Scientist: How does a nanobody grip a surface where nonpolar side chains, exposed strand backbone and charged groups lie close together? That is the problem posed by this site on a single-stranded DNA-binding protein from Bacteroidota.

The target sequence is: MEIIGRVTKDAQVRKLKDGRELVAFSIAINDHYKTKSGEKREETTYINCSYWVNVKAAELIRKGGIVSLFGRIGLNAYKSMDGDFHAHLTFHVNAFKVIAQQKKGTAKEYQPVSAGADNDDLPF

The starting nanobody (VHH) is: QVQLVESGGGLVQAGGSLRLSCAASGSLSSNNISGWYRQAPGKQRELVAAISSSNSKYYADSVKGRFTLSRDNAKNTVYLQMNSLKPEDTAVYYCNVFGVTDYWGQGTQVTVSS

The predicted pose of the binder on its target:
């Protein structure tokens, strides 16, 4: 499965108790359409992403960047102590490309960037 | 080798419409991202819109609601429908396909007069 979205915050490296490391980030997917009455509508979907192959990917996945993600979508649902239901879309990233950067700085000039071989990824 | 051929550019008055086409000759990988970039004089090239093989789409904020991407898999062609054009949309538009190998078109000029 392949999705495209805007990175909402700089990616973070997270360490698990078992010593494994992952790159955690979120994307926003904006969708727009017209109703039968011609009313324009916009919906935003947020997805929590994990990338396990190379923690240096966090240096490439920055707020405002546009990424294409290859991987598997999932859902994390739970009930809080207050009785409220919460659900978060998840995406296990096997491979990614940074297809645009929105901020200028020490980042490379806009070019598509491929990273990671997905054959060695752990399924999480 | 894959070649990308853009067409549909030209001169149009503000508020008008154009439809850009990007036809690929040859075989594309099944996992690809097709997109349109543009570069105005004196500016950096920017991503305008992109579509995945899974039909996931992205639009730059400056074109949302005005531009529409579509794909014709039978013709191996990606279209950019550009409506409500503004002088700010004047640029050379490049189609691009990202996959195992990245391919770029030669570009097509879009000029929007006020």
């Amino acid at each position: 499965m392949e999705i495209i979205g805007r990175v909402t915050k700089d990616a973070q490296v997270r360490k698990l108790k078992d010593g494994r490391e992952l790159v955690a980030f979120s994307i926003a997917i904006n969708d727009h359409y017209k109703t039968k009455s011609g009313e324009k509508r916009e919906e935003t979907t947020y997805i929590n992403c994990s990338y396990w192959v190379n923690v240096k990917a966090a240096e490439l996945i920055r707020k405002g960047g546009i990424v294409s993600l290859f991987g598997r979508i999932g859902l994390n649902a739970y009930k809080s102590m207050d009785g409220d239901f919460h659900a978060h879309l998840t995406f296990h990233v096997n491979a990614f490309k940074v297809i645009a950067q929105q901020k200028k700085g020490t980042a490379k000039e806009y070019q598509p960037v491929s990273a990671g071989a997905d054959n060695d990824d752990l399924p999480f | 080798q894959v070649q990308l051929v853009e067409s549909g550019g030209g001169l149009v008055q503000a508020g008008g419409s154009l439809r850009l086409s990007c036809a690929a000759s040859g075989s594309l990988s099944s996992n690809n991202i097709s997109g349109w970039y543009r570069q105005a004089p004196g500016k950096q090239r920017e991503l305008v819109a992109a579509i995945s093989s899974s039909n996931s789409k992205y639009y730059a904020d400056s074109v949302k609601g005005r531009f529409t991407l579509s794909r014709d898999n039978a013709k191996n062609t990606v279209y950019l429908q550009m409506n409500s054009l503004k002088p700010e949309d004047t640029a050379v538009y490049y189609c691009n396909v990202f996959g195992v190998t990245d391919y770029w078109g030669q570009g097509t000029q879009v000029t929007v007069s006020s």

Colleague: All the structures and binding outcomes here come from computation, and none from measurement. Numbering runs sequentially along each chain and follows no antibody scheme.

Scientist: Step one is I33L, in the binder's CDR1. Ile33 rests against target Glu2, Ile4 and Ser68. What happens?

Colleague: The change is favored by the calculation and becomes the running best. Leu33 keeps target Ile4 and Ser68 but leaves Glu2, and binder Asn31 loses contact with target Phe70. Lost contacts do not explain a gain, though leucine's branching farther from the backbone may fit more comfortably.

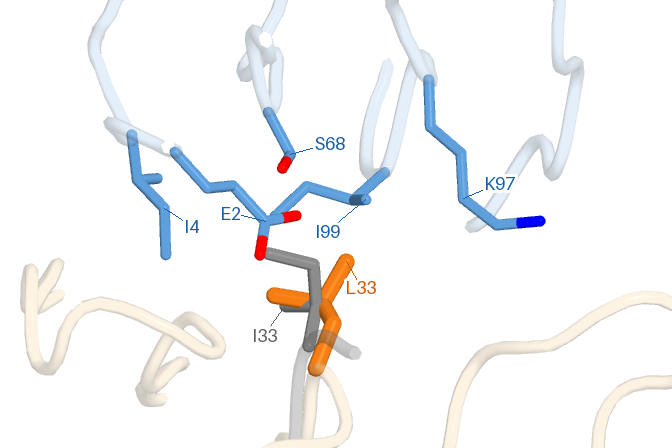
I33L near target Glu2, Ile4 and Ser68, with the old side chain gray, the new one orange and target residues blue. In every panel, a dashed line is a polar contact in that particular model; the discussion ignores those that don't recur across predictions.

Scientist: What about S56G, in CDR2? Binder Ser56 lies against target Ile3 and hydrogen-bonds to the backbone of target Ile4.

Colleague: It is expected to hurt badly, so serine stays. The variant has no reliable placement on the target. Glycine removes the hydroxyl and loosens the loop, either of which could undo the hold on the strand.

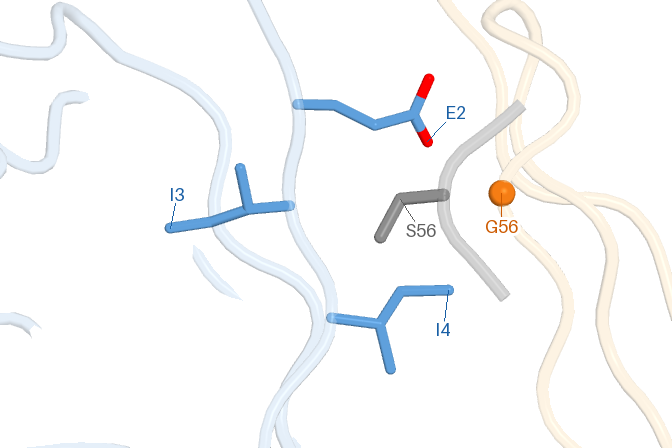
S56G beside target Glu2, Ile3 and Ile4.

Scientist: In the same loop, Ser54 touches target Glu2 and hydrogen-bonds to its backbone. How does S54H fare?

Colleague: The calculation strongly disfavors it, and it is dropped. No trustworthy complex emerges. A histidine ring is probably too large to put a donor where the small hydroxyl sits.

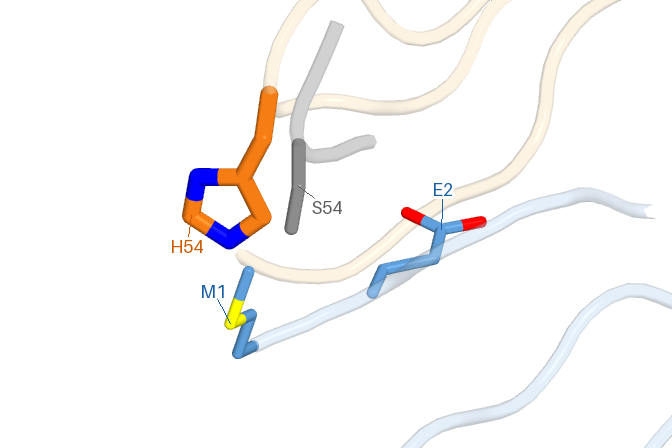
S54H with target Met1 and Glu2.

Scientist: S56T returns to the serine that meets target Ile3 and the Ile4 backbone. What does threonine do?

Colleague: This variant is expected to be a weaker binder than the running best, though the loss is smaller than with glycine. Its placement is uncertain. The hydroxyl survives, but the added methyl may turn it away from its partner.

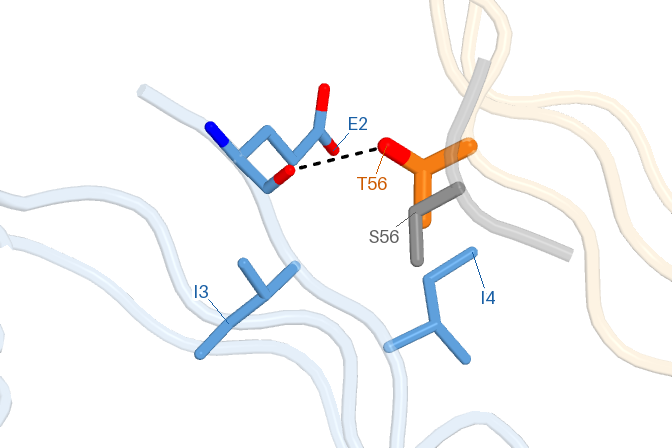
S56T next to target Glu2, Ile3 and Ile4.

Scientist: Next is S52D. In CDR2, Ser52 hydrogen-bonds to the backbone of target Glu2 and nestles against that residue and target Ile4.

Colleague: That is computed to be highly unfavorable, and Ser52 remains. There is no dependable structure to inspect. Charged aspartate cannot donate a hydrogen bond as serine does, and target Glu2 may repel it.

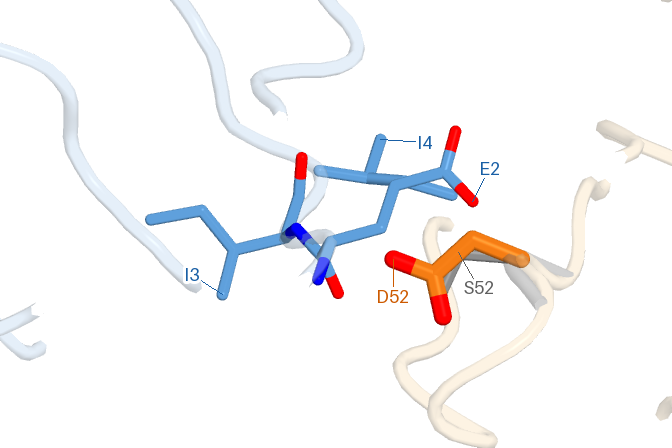
S52D laid onto the earlier design's pose, with target Glu2, Ile3 and Ile4.

Scientist: And Y59R, where the CDR2 tyrosine leans on target His32?

Colleague: It is computed to be about neutral, so the running best keeps tyrosine. Arg59 only grazes target His32. Binder Leu33, Tyr37 and Ser54 also lose their packing against target Ser68, Tyr110 and Glu2, respectively, which suggests that these particular contacts are not decisive.

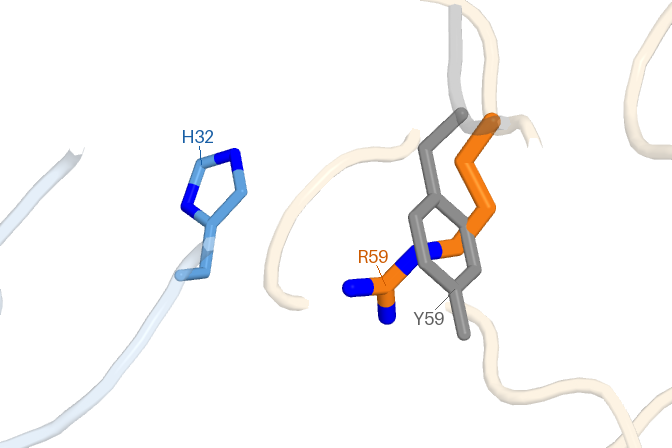
Y59R beside target His32.

Scientist: This step pairs S56A with Y58V in CDR2. Ser56 meets target Ile3 and the Ile4 backbone, while in the running best Tyr58 covers target Ile4 and Ile66 and hydrogen-bonds to target Arg6.

Colleague: The modelled interface deteriorates sharply, and neither change is kept. The binder's position is unresolved. Losing the hydroxyls or the ring's broad nonpolar face could be responsible, but their effects cannot be separated.

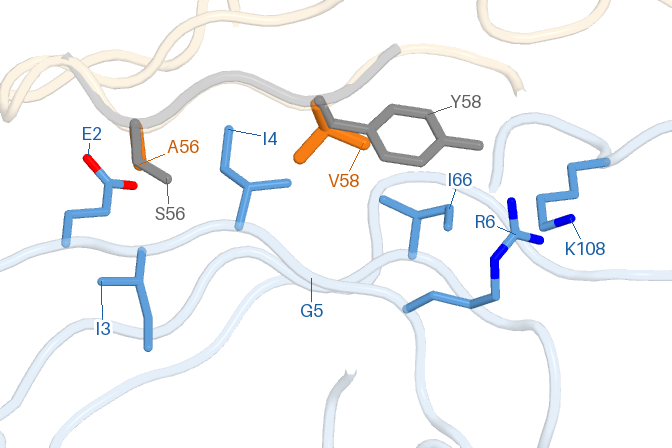
S56A and Y58V laid onto the earlier design's pose, with target Ile3, Ile4, Arg6 and Ile66.

Scientist: Back in CDR1, Leu33 contacts target Ile4 and Ser68. What comes of L33E?

Colleague: A much weaker binder is expected, so leucine stays. No convincing arrangement appears. A carboxylate would probably pay to shed water against target Ile4, with the target's acidic Glu2 nearby.

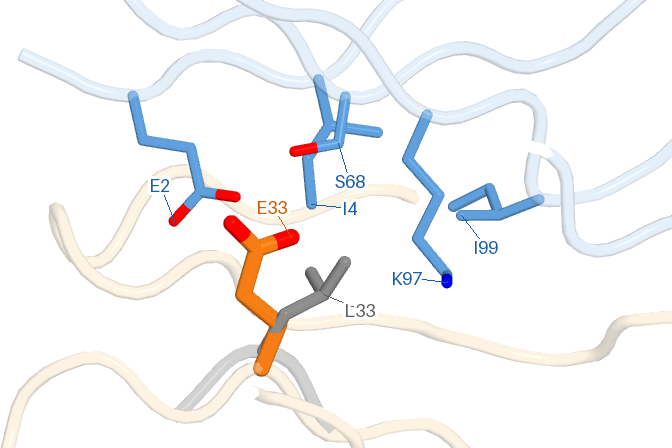
L33E laid onto the earlier design's pose, with target Glu2, Ile4 and Ser68.

Scientist: Suppose L33V comes with N55G. Leu33 sits on target Ile4 and Ser68, while Asn55 in CDR2 has no lasting target contact.

Colleague: The pair is strongly disfavored by the calculation and set aside. Its contacts cannot be read reliably. Valine may be too short, or glycine may unsettle CDR2; this step cannot say which.

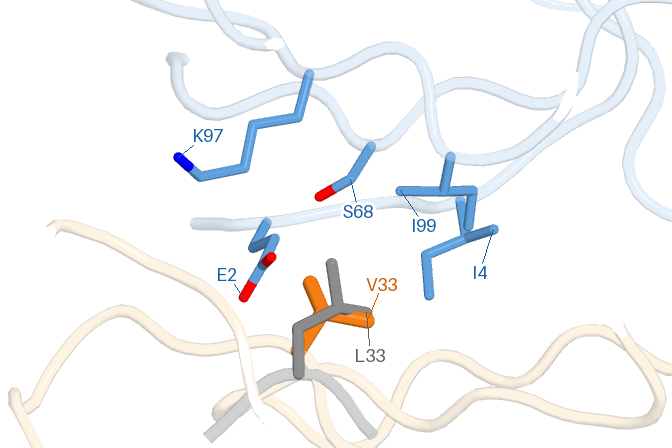
L33V near target Glu2, Ile4 and Ser68.

Scientist: What of S52T, at the serine that bonds to the target's Glu2 backbone and touches its Ile4?

Colleague: It is expected to hurt greatly and is not retained. The model cannot place this binder with confidence. Since threonine still offers a hydroxyl, the likely trouble is a lack of room for its methyl.

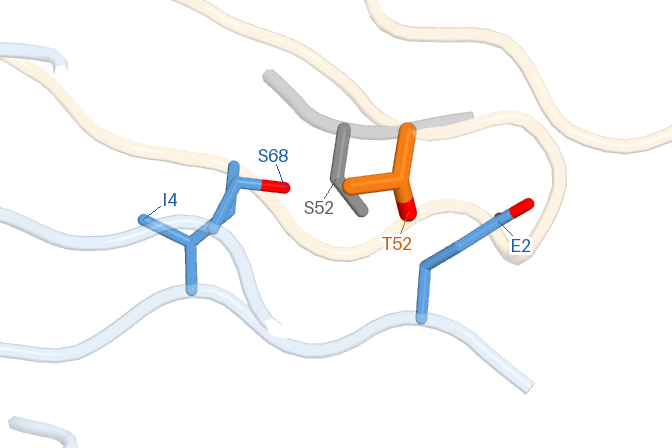
S52T with target Glu2, Ile4 and Ser68.

Scientist: S52L puts a nonpolar side chain in place of that same serine, against target Glu2 and Ile4. The result?

Colleague: Leucine is computed to be very unfavorable, leaving the running best unchanged. No clear binding geometry results. Target Ile4 offers a nonpolar partner, but added bulk and the lost hydrogen bond presumably outweigh that.

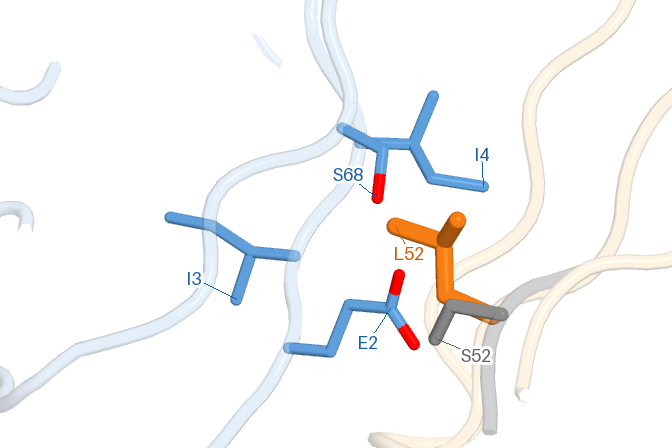
S52L laid onto the earlier design's pose, with target Glu2, Ile3, Ile4 and Ser68.

Scientist: Ala50 in CDR2 only brushes target Ile4 and Ile99. How does A50I do?

Colleague: The modelled interface deteriorates severely, so alanine stays. The variant finds no well-defined position. Light contact need not mean an empty pocket, and isoleucine may push the surfaces apart.

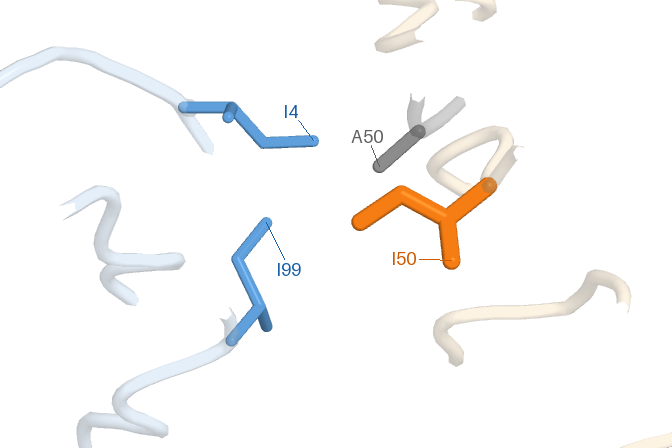
A50I beside target Ile4 and Ile99.

Scientist: Now take S53L with S54K. In CDR2, Ser53 hydrogen-bonds to target Glu2 through both its backbone and its side chain, and Ser54 bonds to that glutamate's backbone.

Colleague: Together they are expected to give a far weaker binder, and both are discarded. No credible complex shows whether lysine reaches the glutamate. Replacing short hydroxyl side chains plausibly breaks up the hydrogen bonding, though neither change can be blamed alone.

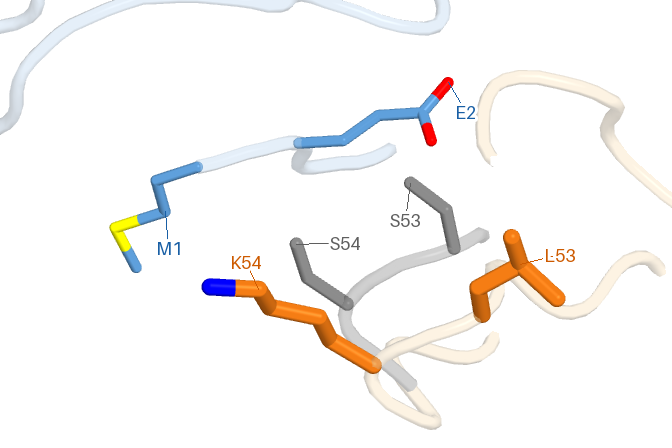
S53L and S54K laid onto the earlier design's pose, with target Met1 and Glu2.

Scientist: And S52F, replacing the serine at the target's Glu2 backbone and Ile4 with an aromatic residue?

Colleague: It is heavily disfavored by the calculation, so Ser52 is kept. The bound arrangement is again uncertain. With aspartate, threonine, leucine and phenylalanine all losing, the position seems to need both a hydroxyl and very little bulk.

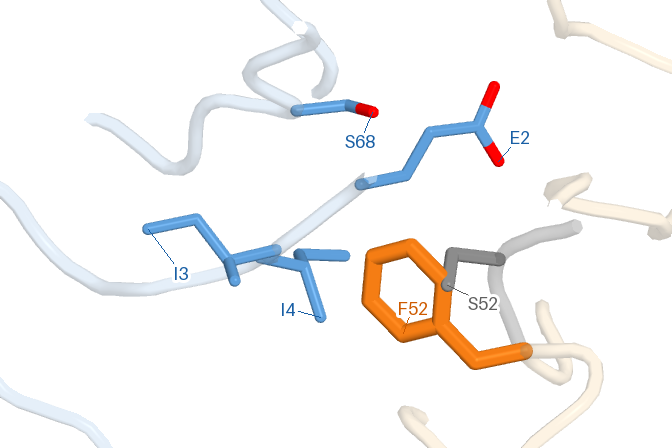
S52F near target Glu2, Ile3, Ile4 and Ser68.

Scientist: What about S54T, where serine touches target Glu2 and bonds to its backbone?

Colleague: The modelled interface improves, and Thr54 joins Leu33 in the running best. It keeps the hydrogen bond to the target's Glu2 backbone and now packs against target Met1. Unlike histidine, threonine preserves the short hydroxyl, and its methyl apparently has room here.

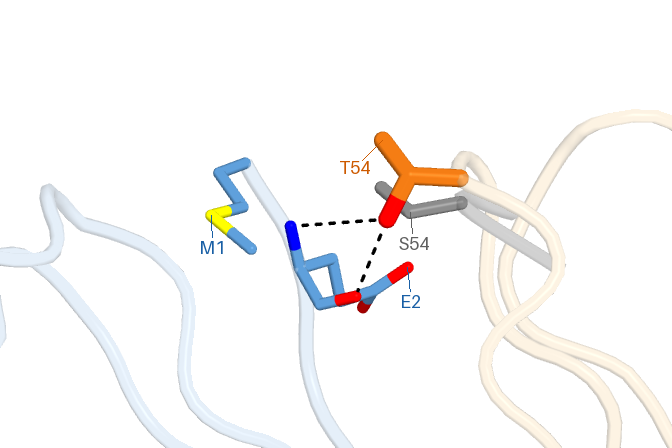
S54T with target Met1 and Glu2.

Scientist: The next step combines S53T and F98E. Binder Ser53 hydrogen-bonds to target Glu2, and Phe98 in CDR3 lies against target Lys97 and Ile99.

Colleague: The combination is expected to hurt considerably and is not carried forward. Its placement is unreliable. Glutamate may sacrifice nonpolar packing on target Ile99, or threonine may crowd CDR2, but neither change is tested alone.

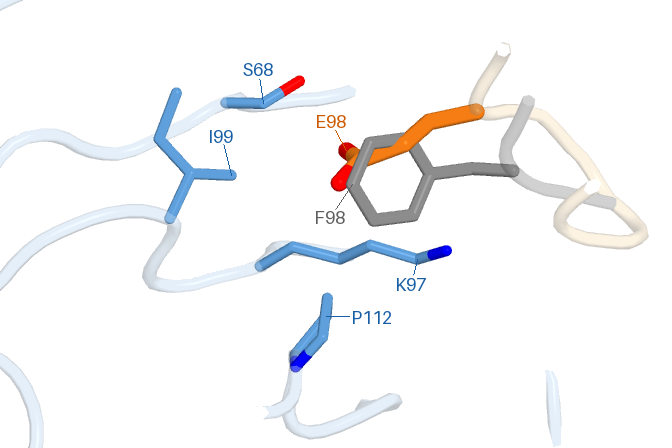
F98E near target Ser68, Lys97, Ile99 and Pro112.

Scientist: Then comes T54S with N96R. Binder Thr54 touches target Met1 and bonds to the Glu2 backbone, while Asn96 in CDR3 has no consistent target partner.

Colleague: This design is expected to be a stronger binder and becomes the running best. The binder shifts on the target, Ser54 keeps the backbone bond and again rests against target Glu2, and Arg96 lightly contacts target Ile99 and Glu109.

Restoring serine leaves N96R as the only difference from the step one design, which this one also surpasses, so arginine appears to supply the gain. Attraction to target Glu109 or the new orientation may contribute, but such faint contacts do not settle the reason.

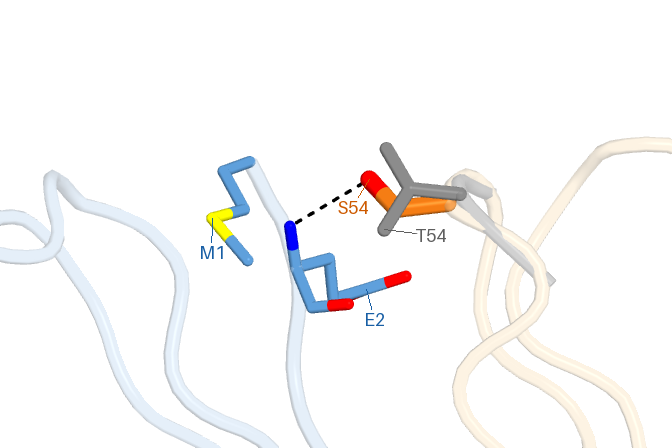
T54S beside target Met1 and Glu2.

Scientist: How about S52L with S56N? These binder serines bond to the target backbone at Glu2 and Ile4, respectively.

Colleague: The pair is computed to be far less favorable, and the running best stands. No reliable complex is predicted. S52L is already damaging alone in an earlier design and could account for this, so asparagine's effect is unknown.

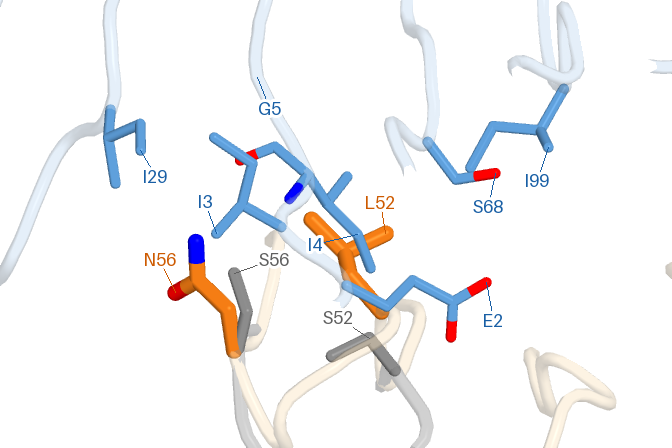
S52L and S56N laid onto the earlier design's pose, with target Glu2, Ile3 and Ile4.

Scientist: Which design is best overall?

Colleague: The one carrying I33L and N96R. It is expected to be a much stronger binder than the start, and its interface is predicted with confidence.

Its sequence is: QVQLVESGGGLVQAGGSLRLSCAASGSLSSNNLSGWYRQAPGKQRELVAAISSSNSKYYADSVKGRFTLSRDNAKNTVYLQMNSLKPEDTAVYYCRVFGVTDYWGQGTQVTVSS

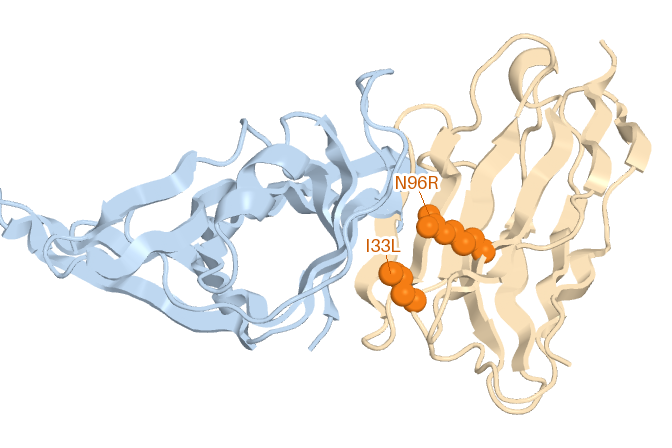
The final complex, with the target pale blue, the binder pale orange and the side chains changed by I33L and N96R as orange spheres.

Scientist: So what does this target want from a binder?

Colleague: The predictions favor small hydroxyl side chains in CDR2 along the target strand from Glu2 to Ile4. That means serine at binder positions 52 and 56, and serine or threonine at 54, although Thr54 is untested alongside Arg96. Serine probably suits 53 too, but it is changed only in pairs. The predictions also favor leucine at 33 against target Ile4, a small residue at 50 and arginine at 96.

In the model, binder Leu47, Tyr58 and Phe98 together cover the nonpolar patch of target Ile4, Ile66 and Ile99. Binder Tyr37 bonds to the target's Ile99 backbone, and binder Asp61 and Lys64 form salt bridges with target Arg6 and Glu42, though none of these binder residues is tested alone. The predictions argue against extra bulk at 50 or 52, histidine at 54, an acidic side chain at 33 or 52, and removing the hydroxyls that reach the target's backbone.